# Antibody Fv replacements against FlhD

The target is the flagellar transcriptional regulator FlhD from Paraburkholderia.

Target sequence: MSNDEDLLDEISDWNRTYLRLAQRLILEDRRNGTSIFGFSDEMTTLIGELTPSQIDALATSVELVCQLHTGPASIFASILH

Starting Fv, with heavy (HC) and light (LC) chains each numbered sequentially: VH: QVQLQESGAEVMKPGASVKISCKATGYTFTRYFMEWVKQRPGHGLEWIGEIFPLLSLTYYNEKFKGKATFTADTSSNTAYMQLSSLTSEDSAVYYCARMPARNDYWGQGTTLTVSS VL: DIELTQSPATLSVTPGDSVSLSCRASQSILDELHWYQQKSHESPRLLIKYTNQLQSGIPSRFSGSGSGTDFTLSINSVETEDFGMYFCQQDLTMPYTFGGGTKLEIK

In silico complex, binder last:
Amino acid sequence: MSNDEDLLDEISDWNRTYLRLAQRLILEDRRNGTSIFGFSDEMTTLIGELTPSQIDALATSVELVCQLHTGPASIFASILH
Amino acid sequence: QVQLQESGAEVMKPGASVKISCKATGYTFTRYFMEWVKQRPGHGLEWIGEIFPLLSLTYYNEKFKGKATFTADTSSNTAYMQLSSLTSEDSAVYYCARMPARNDYWGQGTTLTVSS
Amino acid sequence: DIELTQSPATLSVTPGDSVSLSCRASQSILDELHWYQQKSHESPRLLIKYTNQLQSGIPSRFSGSGSGTDFTLSINSVETEDFGMYFCQQDLTMPYTFGGGTKLEIK
């Protein structure tokens, strides 16, 4: 038994919060893109330039847009060792 | 059901401070931005600012810096806005809201009257 | 700050009339314009987001158009439940700003 509409709504809300939070922190300090979110320089610029309608369009996708932070400074490197 | 329940109407004297509450139910309080909006007759709606409760991350309209202070209590799922050094210009209806989002949700509004 | 100017300030109409409400921005806001309805003694309610995207549960007689600096909310065949205040709002640039409102009232 699936609650597919509820799941899609939850994914959309997660995506929107993730993107909105990321943008706010990047606009405060661009280094947050790499240090907090693990974004490349190009992705950091992209997220900072998204309009609200672009964030909403991305958020309504059927996929999670967030990614695990797996860069060299990530906690994943310290835990796995 | 998402519901935002604000505290009751307040009558205050100039120079005082007031704290308006907004209790959230029906959703995960810490995972959404919450907005605060002022409405005065003849002046329409004004965005005061927002808080992200999980991180207590706040952003203020410059017009309201020093006037409004946002806090959140994650144990009670309640957001607060304190207004300081009240003047008659602060007499208004104040809303908490979750917007813009997939859907918008608004508190019922808190009427503040500042009179001598 | 981006100023939104709504006109007219008041529209007096008879149920069944079709109307258009104007919102003008002081600089381009692309398509980042939203419309809210506020009935007497109620909180605002989102009708249309991003210029022309009708919210779920809002009647199809409401529609939005425009881009850049000039935006329009249209109501085909006004019903008695439509009377109240209408506000436009932009969220492209902080601080978010609202128009001064248009009152839709019965003639």

All structures and changes in binding described here are computational predictions, not laboratory measurements.

## 1. LC p.Leu92Pro

Proline replaces LC Leu92, a CDR-L3 residue resting against target Thr51. The mutant ranks far worse than the starting design and is dropped. It cannot be placed reliably on the target; proline may both remove the leucine contact and distort the loop.

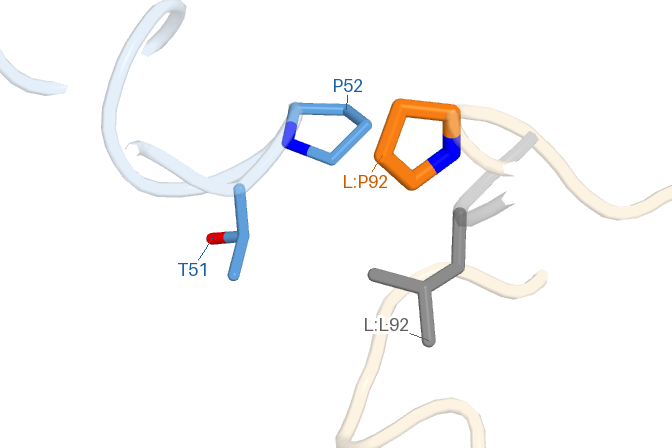
LC p.Leu92Pro overlaid on the earlier pose, with the old side chain gray, the new one orange, and target Thr51 and Pro52 blue. These views use one predicted model apiece and draw its polar contacts as dashes; only those that persist from model to model count as bonds in the text.

## 2. LC p.Glu32Asp

LC Glu32 in CDR-L1, here shortened to aspartate, hydrogen-bonds to target Thr51 and Ser53 and lies against Pro52 and Ser53. A large loss is predicted, so glutamate stays. The binding geometry becomes uncertain. Since the charge is unchanged, reach is probably what matters.

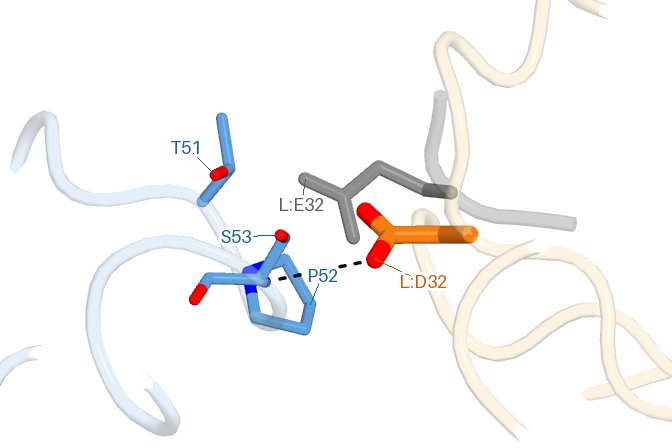
LC p.Glu32Asp beside target Thr51, Pro52 and Ser53.

## 3. HC p.Phe33Ser

In CDR-H1, serine takes the place of HC Phe33, whose ring contacts target Arg20, Leu21 and Arg24. This is predicted to be severely damaging and is not kept. No dependable complex emerges. Serine is presumably too small and polar to cover the leucine and the nonpolar stems of the arginines.

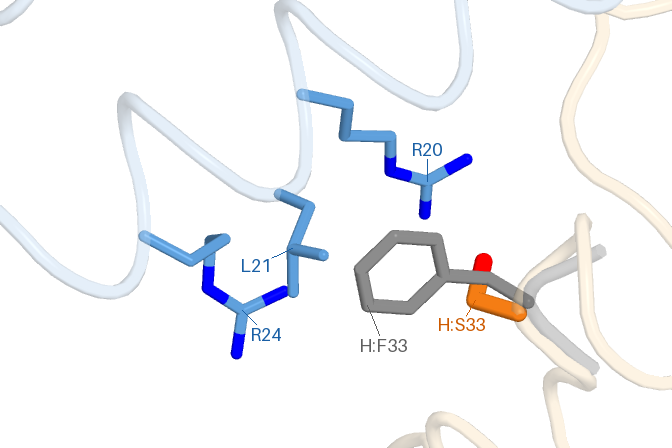
HC p.Phe33Ser overlaid on the earlier pose, with target Arg20, Leu21 and Arg24.

## 4. LC p.Met94Leu

LC Met94 in CDR-L3 lies against target Arg24 and is changed to leucine. The mutant ranks better and becomes the best design so far. Leucine keeps that contact, while the backbone of HC Pro100 gains a hydrogen bond to target Arg20. A compact, less flexible side chain may help the neighboring loops settle.

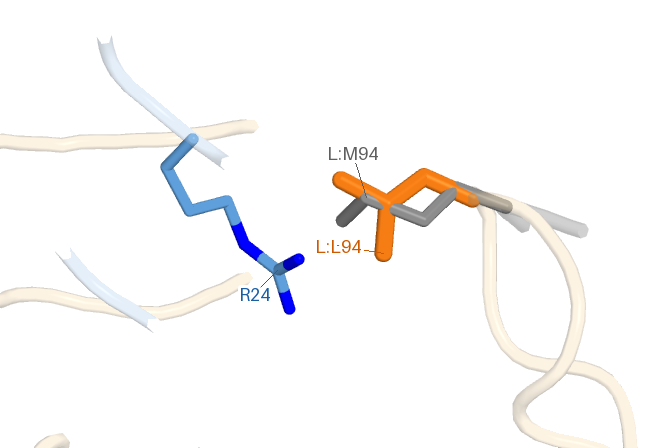
LC p.Met94Leu next to target Arg24.

## 5. LC p.Tyr50Arg

Arginine replaces LC Tyr50 in CDR-L2, which covers target Pro52, Ser53 and Asp56 and hydrogen-bonds to the Pro52 backbone. The replacement is expected to reduce affinity and is set aside. Arginine bonds to Ser53 and forms a salt bridge with Asp56, but leaves Pro52. Hydrogen bonds from HC Pro100 to target Arg20 and LC Glu32 to target Thr51 also disappear. The new charge pair apparently cannot make up for the ring's fit.

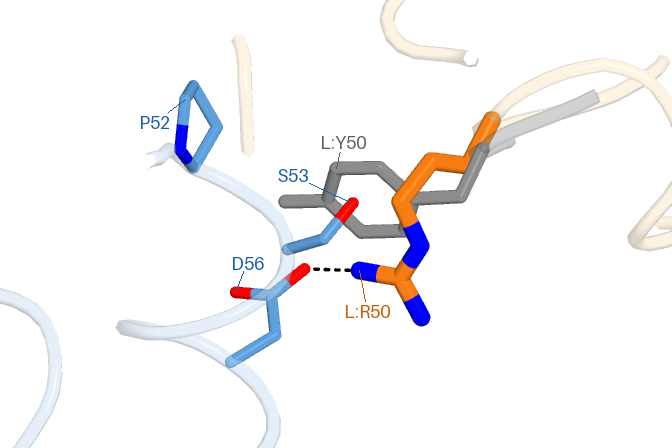
LC p.Tyr50Arg with target Pro52, Ser53 and Asp56.

## 6. HC p.Arg31Leu / HC p.Leu57Lys / LC p.Leu92Trp

Three loops change together. HC Arg31 touches target Trp14 and bonds through its backbone to Thr17, HC Leu57 meets target Leu25, and LC Leu92 meets target Thr51. The mutant is expected to be a much weaker binder than the best design so far, and none of it is kept. Its placement is unreliable, and this result alone cannot single out a cause.

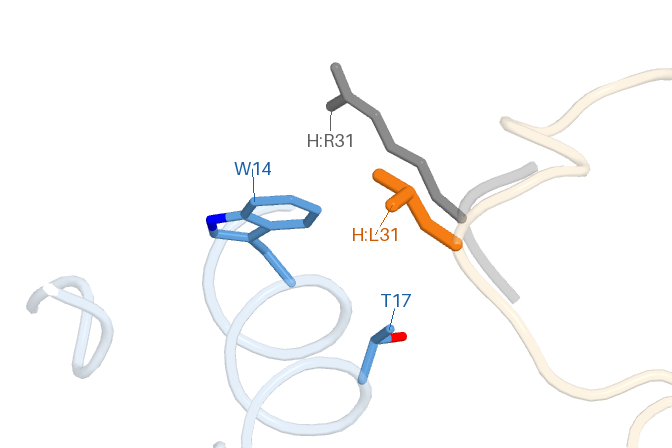
HC p.Arg31Leu overlaid on the earlier pose, near target Trp14 and Thr17.

## 7. LC p.Leu94Phe

The recently adopted LC Leu94, which contacts target Arg24, becomes phenylalanine. The result is a predicted loss, and leucine remains. The ring still reaches Arg24, but LC Tyr96 loses a hydrogen bond to target Arg20, suggesting that extra bulk disturbs the neighbors.

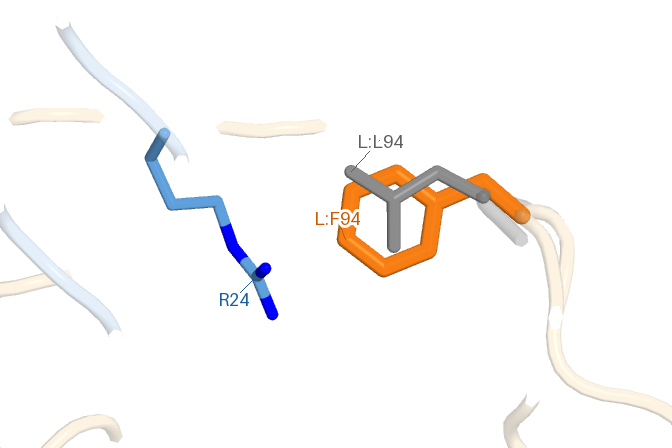
LC p.Leu94Phe beside target Arg24.

## 8. LC p.Asp91Thr

Threonine replaces LC Asp91, a CDR-L3 residue that sits against target Pro52. This mutant ranks far worse and is discarded. Threonine only grazes the proline. Its branched shape or lack of charge may unsettle the loop, but the weakened contact alone hardly explains so large an effect.

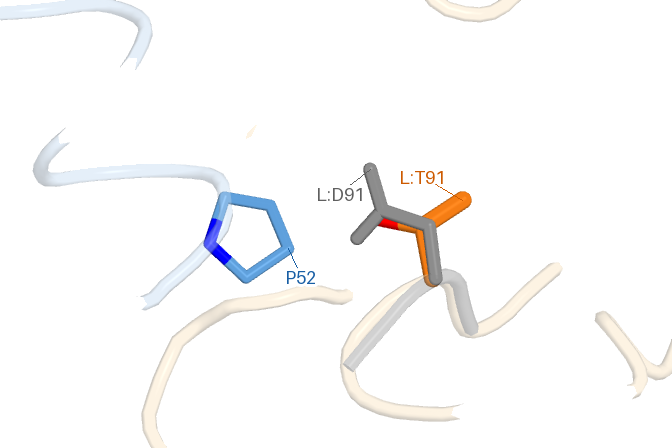
LC p.Asp91Thr near target Pro52.

## 9. HC p.Leu57Lys

HC Leu57, the CDR-H2 partner of target Leu25, now changes to lysine on its own. Affinity is expected to fall sharply, so leucine is retained. No convincing binding arrangement is found, plausibly because a charged group suits this hydrophobic contact poorly. This replacement could account for mutant 6, though that does not clear the other two.

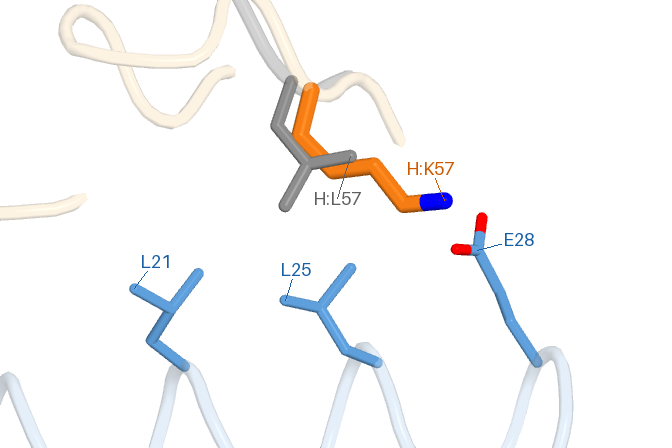
HC p.Leu57Lys overlaid on the earlier pose, with target Leu21, Leu25 and Glu28.

## 10. HC p.Tyr32Glu

Glutamate replaces HC Tyr32 in CDR-H1, which leans on target Asp13 and hydrogen-bonds to it. The change is predicted to be highly damaging and is rejected. Glutamate finds a hydrogen bond to target Thr17 but puts its negative charge near Asp13, and the bond from HC Pro100 to target Arg20 is lost. Repulsion between the acids is a likely cause.

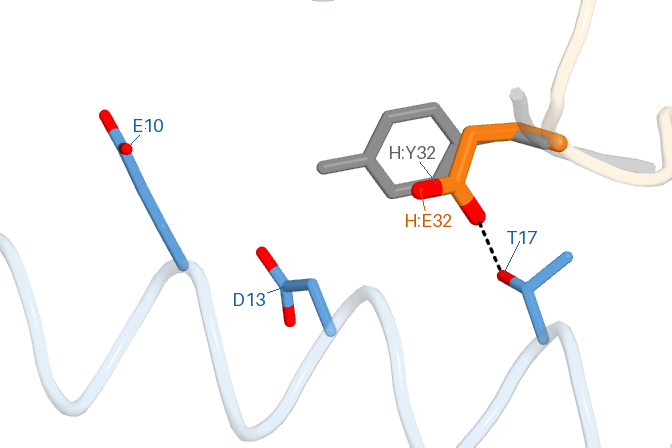
HC p.Tyr32Glu among target Glu10, Asp13 and Thr17.

## 11. HC p.Arg31Ala

HC Arg31 in CDR-H1, which contacts target Trp14 and Thr17, is trimmed to alanine. The replacement is predicted to be tolerated: it ranks about the same, and the best design so far is unchanged. The Trp14 contact goes while the backbone hydrogen bond to Thr17 survives, so the long side chain seems to add little.

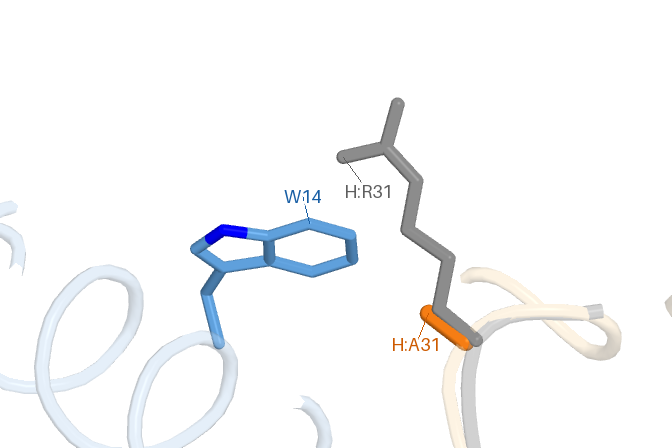
HC p.Arg31Ala next to target Trp14.

## 12. LC p.Leu94Tyr

Tyrosine is substituted for LC Leu94 at its contact with target Arg24. A much weaker binder is expected, and leucine again stays. The new contacts cannot be assigned with confidence. Together with phenylalanine, this suggests a site too tight for aromatic rings, where an added hydroxyl worsens the fit.

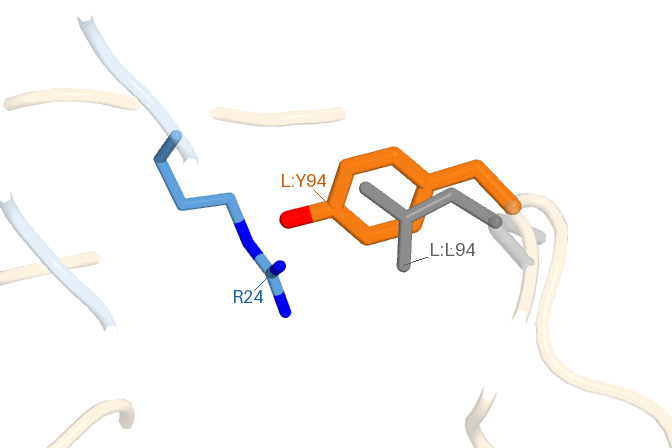
LC p.Leu94Tyr overlaid on the earlier pose, beside target Arg24.

## 13. LC p.Lys49Ser / LC p.Leu92Val / LC p.Tyr96Phe

In the best design so far, framework residue LC Lys49 only brushes target Asp56, LC Leu92 contacts target Thr51, and LC Tyr96 in CDR-L3 hydrogen-bonds to target Arg20 and Arg24. The triple mutant ranks worse and is not carried forward.

LC Ser49 makes no lasting contact, LC Val92 skims target Pro52, and LC Phe96 scarcely reaches the arginines. HC Pro100 loses its bond to target Arg20, and HC Arg102 loses its packing against target Asp9 and its salt bridge to Asp13. The missing tyrosine hydroxyl may contribute, but the three effects cannot be separated.

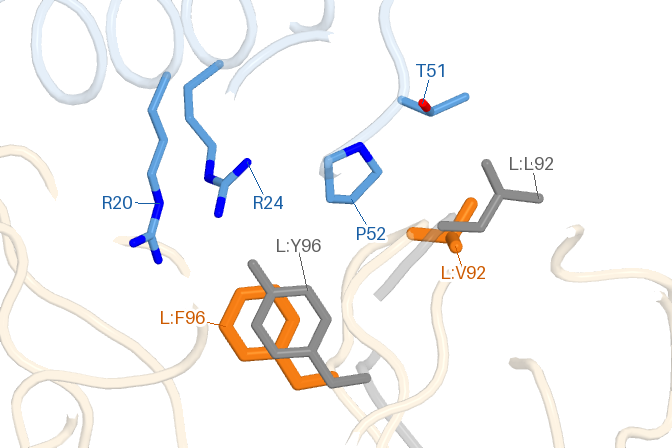
LC p.Tyr96Phe / LC p.Leu92Val with target Arg20, Arg24, Thr51 and Pro52.

## 14. HC p.Phe33Arg / HC p.Phe52Met / LC p.Glu32Asp

This mutant replaces two rings, HC Phe33 over target Arg20, Leu21 and Arg24, and HC Phe52 in CDR-H2 over target Thr17 and Leu21. It also shortens LC Glu32 beside target Thr51 to Ser53. The predicted loss is large, and all three are dropped. No trustworthy pose results. The aspartate ranks far worse alone and could suffice, although an arginine facing target arginines may also hurt.

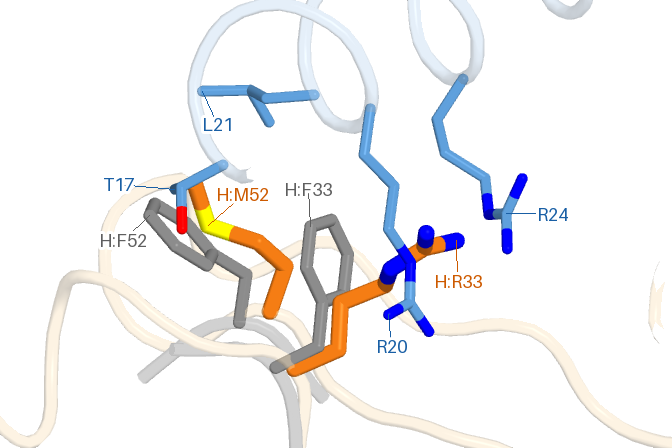
HC p.Phe33Arg / HC p.Phe52Met overlaid on the earlier pose, with target Thr17, Arg20, Leu21 and Arg24.

## 15. LC p.Tyr96Arg

LC Tyr96, the hydrogen-bond partner of target Arg20 and Arg24, becomes arginine. This is expected to reduce affinity, so tyrosine is kept. The new positive charge lies near both target arginines and probably repels them. HC Phe33 also parts from target Arg24, and HC Pro100 no longer bonds to target Arg20.

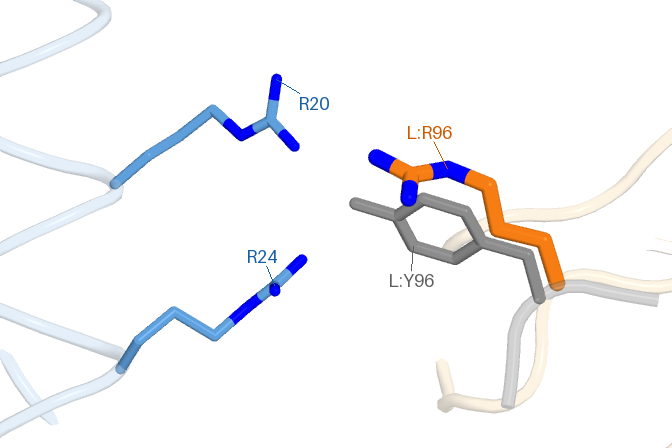
LC p.Tyr96Arg facing target Arg20 and Arg24.

## 16. LC p.Asp31Glu

LC Asp31 in CDR-L1, which hydrogen-bonds to target Ser53, is lengthened to glutamate. The replacement is predicted to be advantageous and joins LC Leu94 in the best design so far. Glutamate bonds to the same serine, while LC Glu32 loses its bond to target Thr51. These contacts do not explain the gain.

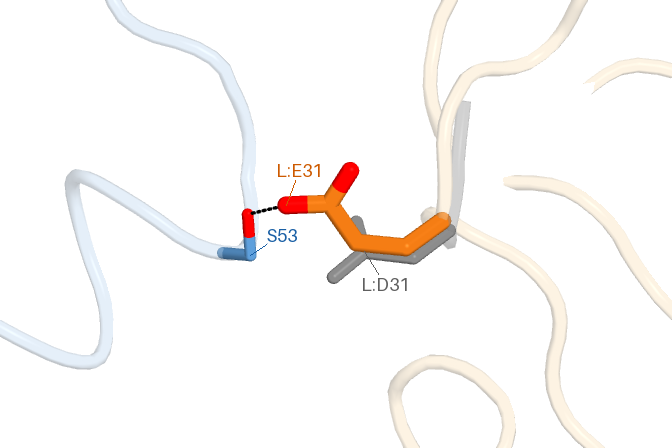
LC p.Asp31Glu beside target Ser53.

## 17. HC p.Arg31Ala / HC p.Ala101Tyr / HC p.Arg102His

Trimming HC Arg31, next to target Trp14 and Thr17, is combined with two CDR-H3 replacements. HC Ala101 hardly reaches target Arg16, while HC Arg102 forms salt bridges with target Asp9 and Asp13 but sits near the like-charged Arg16. The mutant is expected to be a stronger binder, and all three replacements are kept.

HC Tyr101 spreads over target Asp13, Arg16 and Thr17, hydrogen-bonding to the last. HC His102 contacts and bonds to target Asp9, and its backbone bonds to Asp13. HC Ala31 keeps its backbone bond, and HC Arg98 gains a salt bridge to target Asp13. Target Arg20 now bonds to the HC Met99 backbone instead of HC Pro100 and LC Tyr96. Since the alanine alone is neutral, the gain probably comes from the CDR-H3 pair, through fuller packing or less repulsion, though neither is tested separately.

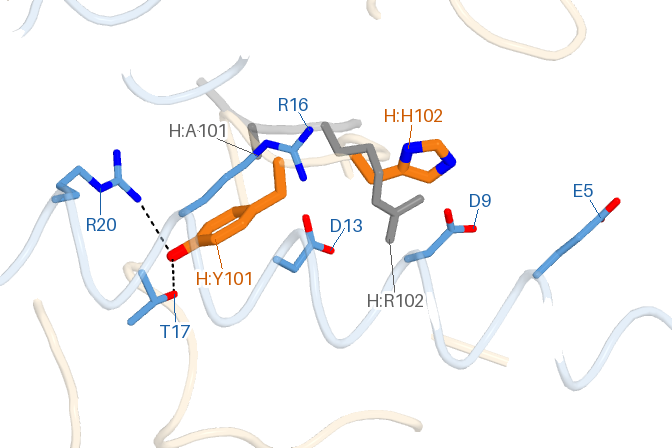
HC p.Ala101Tyr / HC p.Arg102His with target Asp9, Asp13, Arg16, Thr17 and Arg20.

## Final design and what the predictions favor

Mutant 17 is the best overall and ranks far better than the start, with a confidently predicted interface. It carries HC p.Arg31Ala / HC p.Ala101Tyr / HC p.Arg102His / LC p.Asp31Glu / LC p.Met94Leu.

Final sequences: VH: QVQLQESGAEVMKPGASVKISCKATGYTFTAYFMEWVKQRPGHGLEWIGEIFPLLSLTYYNEKFKGKATFTADTSSNTAYMQLSSLTSEDSAVYYCARMPYHNDYWGQGTTLTVSS VL: DIELTQSPATLSVTPGDSVSLSCRASQSILEELHWYQQKSHESPRLLIKYTNQLQSGIPSRFSGSGSGTDFTLSINSVETEDFGMYFCQQDLTLPYTFGGGTKLEIK

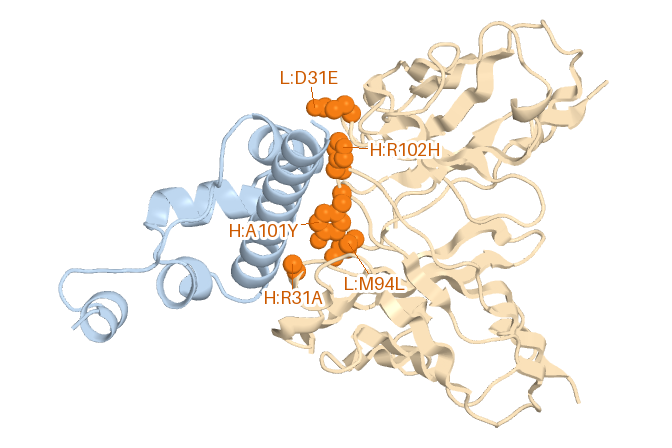
The final complex, with the target pale blue, the binder pale orange and side chains that differ from the start as orange spheres.

Along the target's helical face, the predictions favor aromatic and hydrophobic cover for Leu21 and Leu25, supplied by HC Phe33, Phe52, Leu55 and Leu57. Target Arg20 and Arg24 are met by the acids HC Glu35 and Glu50, which are never varied, along with LC Tyr96 and a compact LC Leu94. Near target Asp9 to Thr17, the preferred set is HC Tyr32 with the HC Tyr101 and His102 pair, while HC position 31 appears to need only its backbone.

Around target Thr51 to Asp56, the predictions favor glutamates at LC 31 and 32, tyrosine at LC 50, aspartate at LC 91 and leucine at LC 92. They argue against like charges at HC 32 or LC 96, basic side chains at HC 57 or LC 50, shorter ones at HC 33 or LC 32, aromatic rings at LC 94, threonine at LC 91 and proline at LC 92.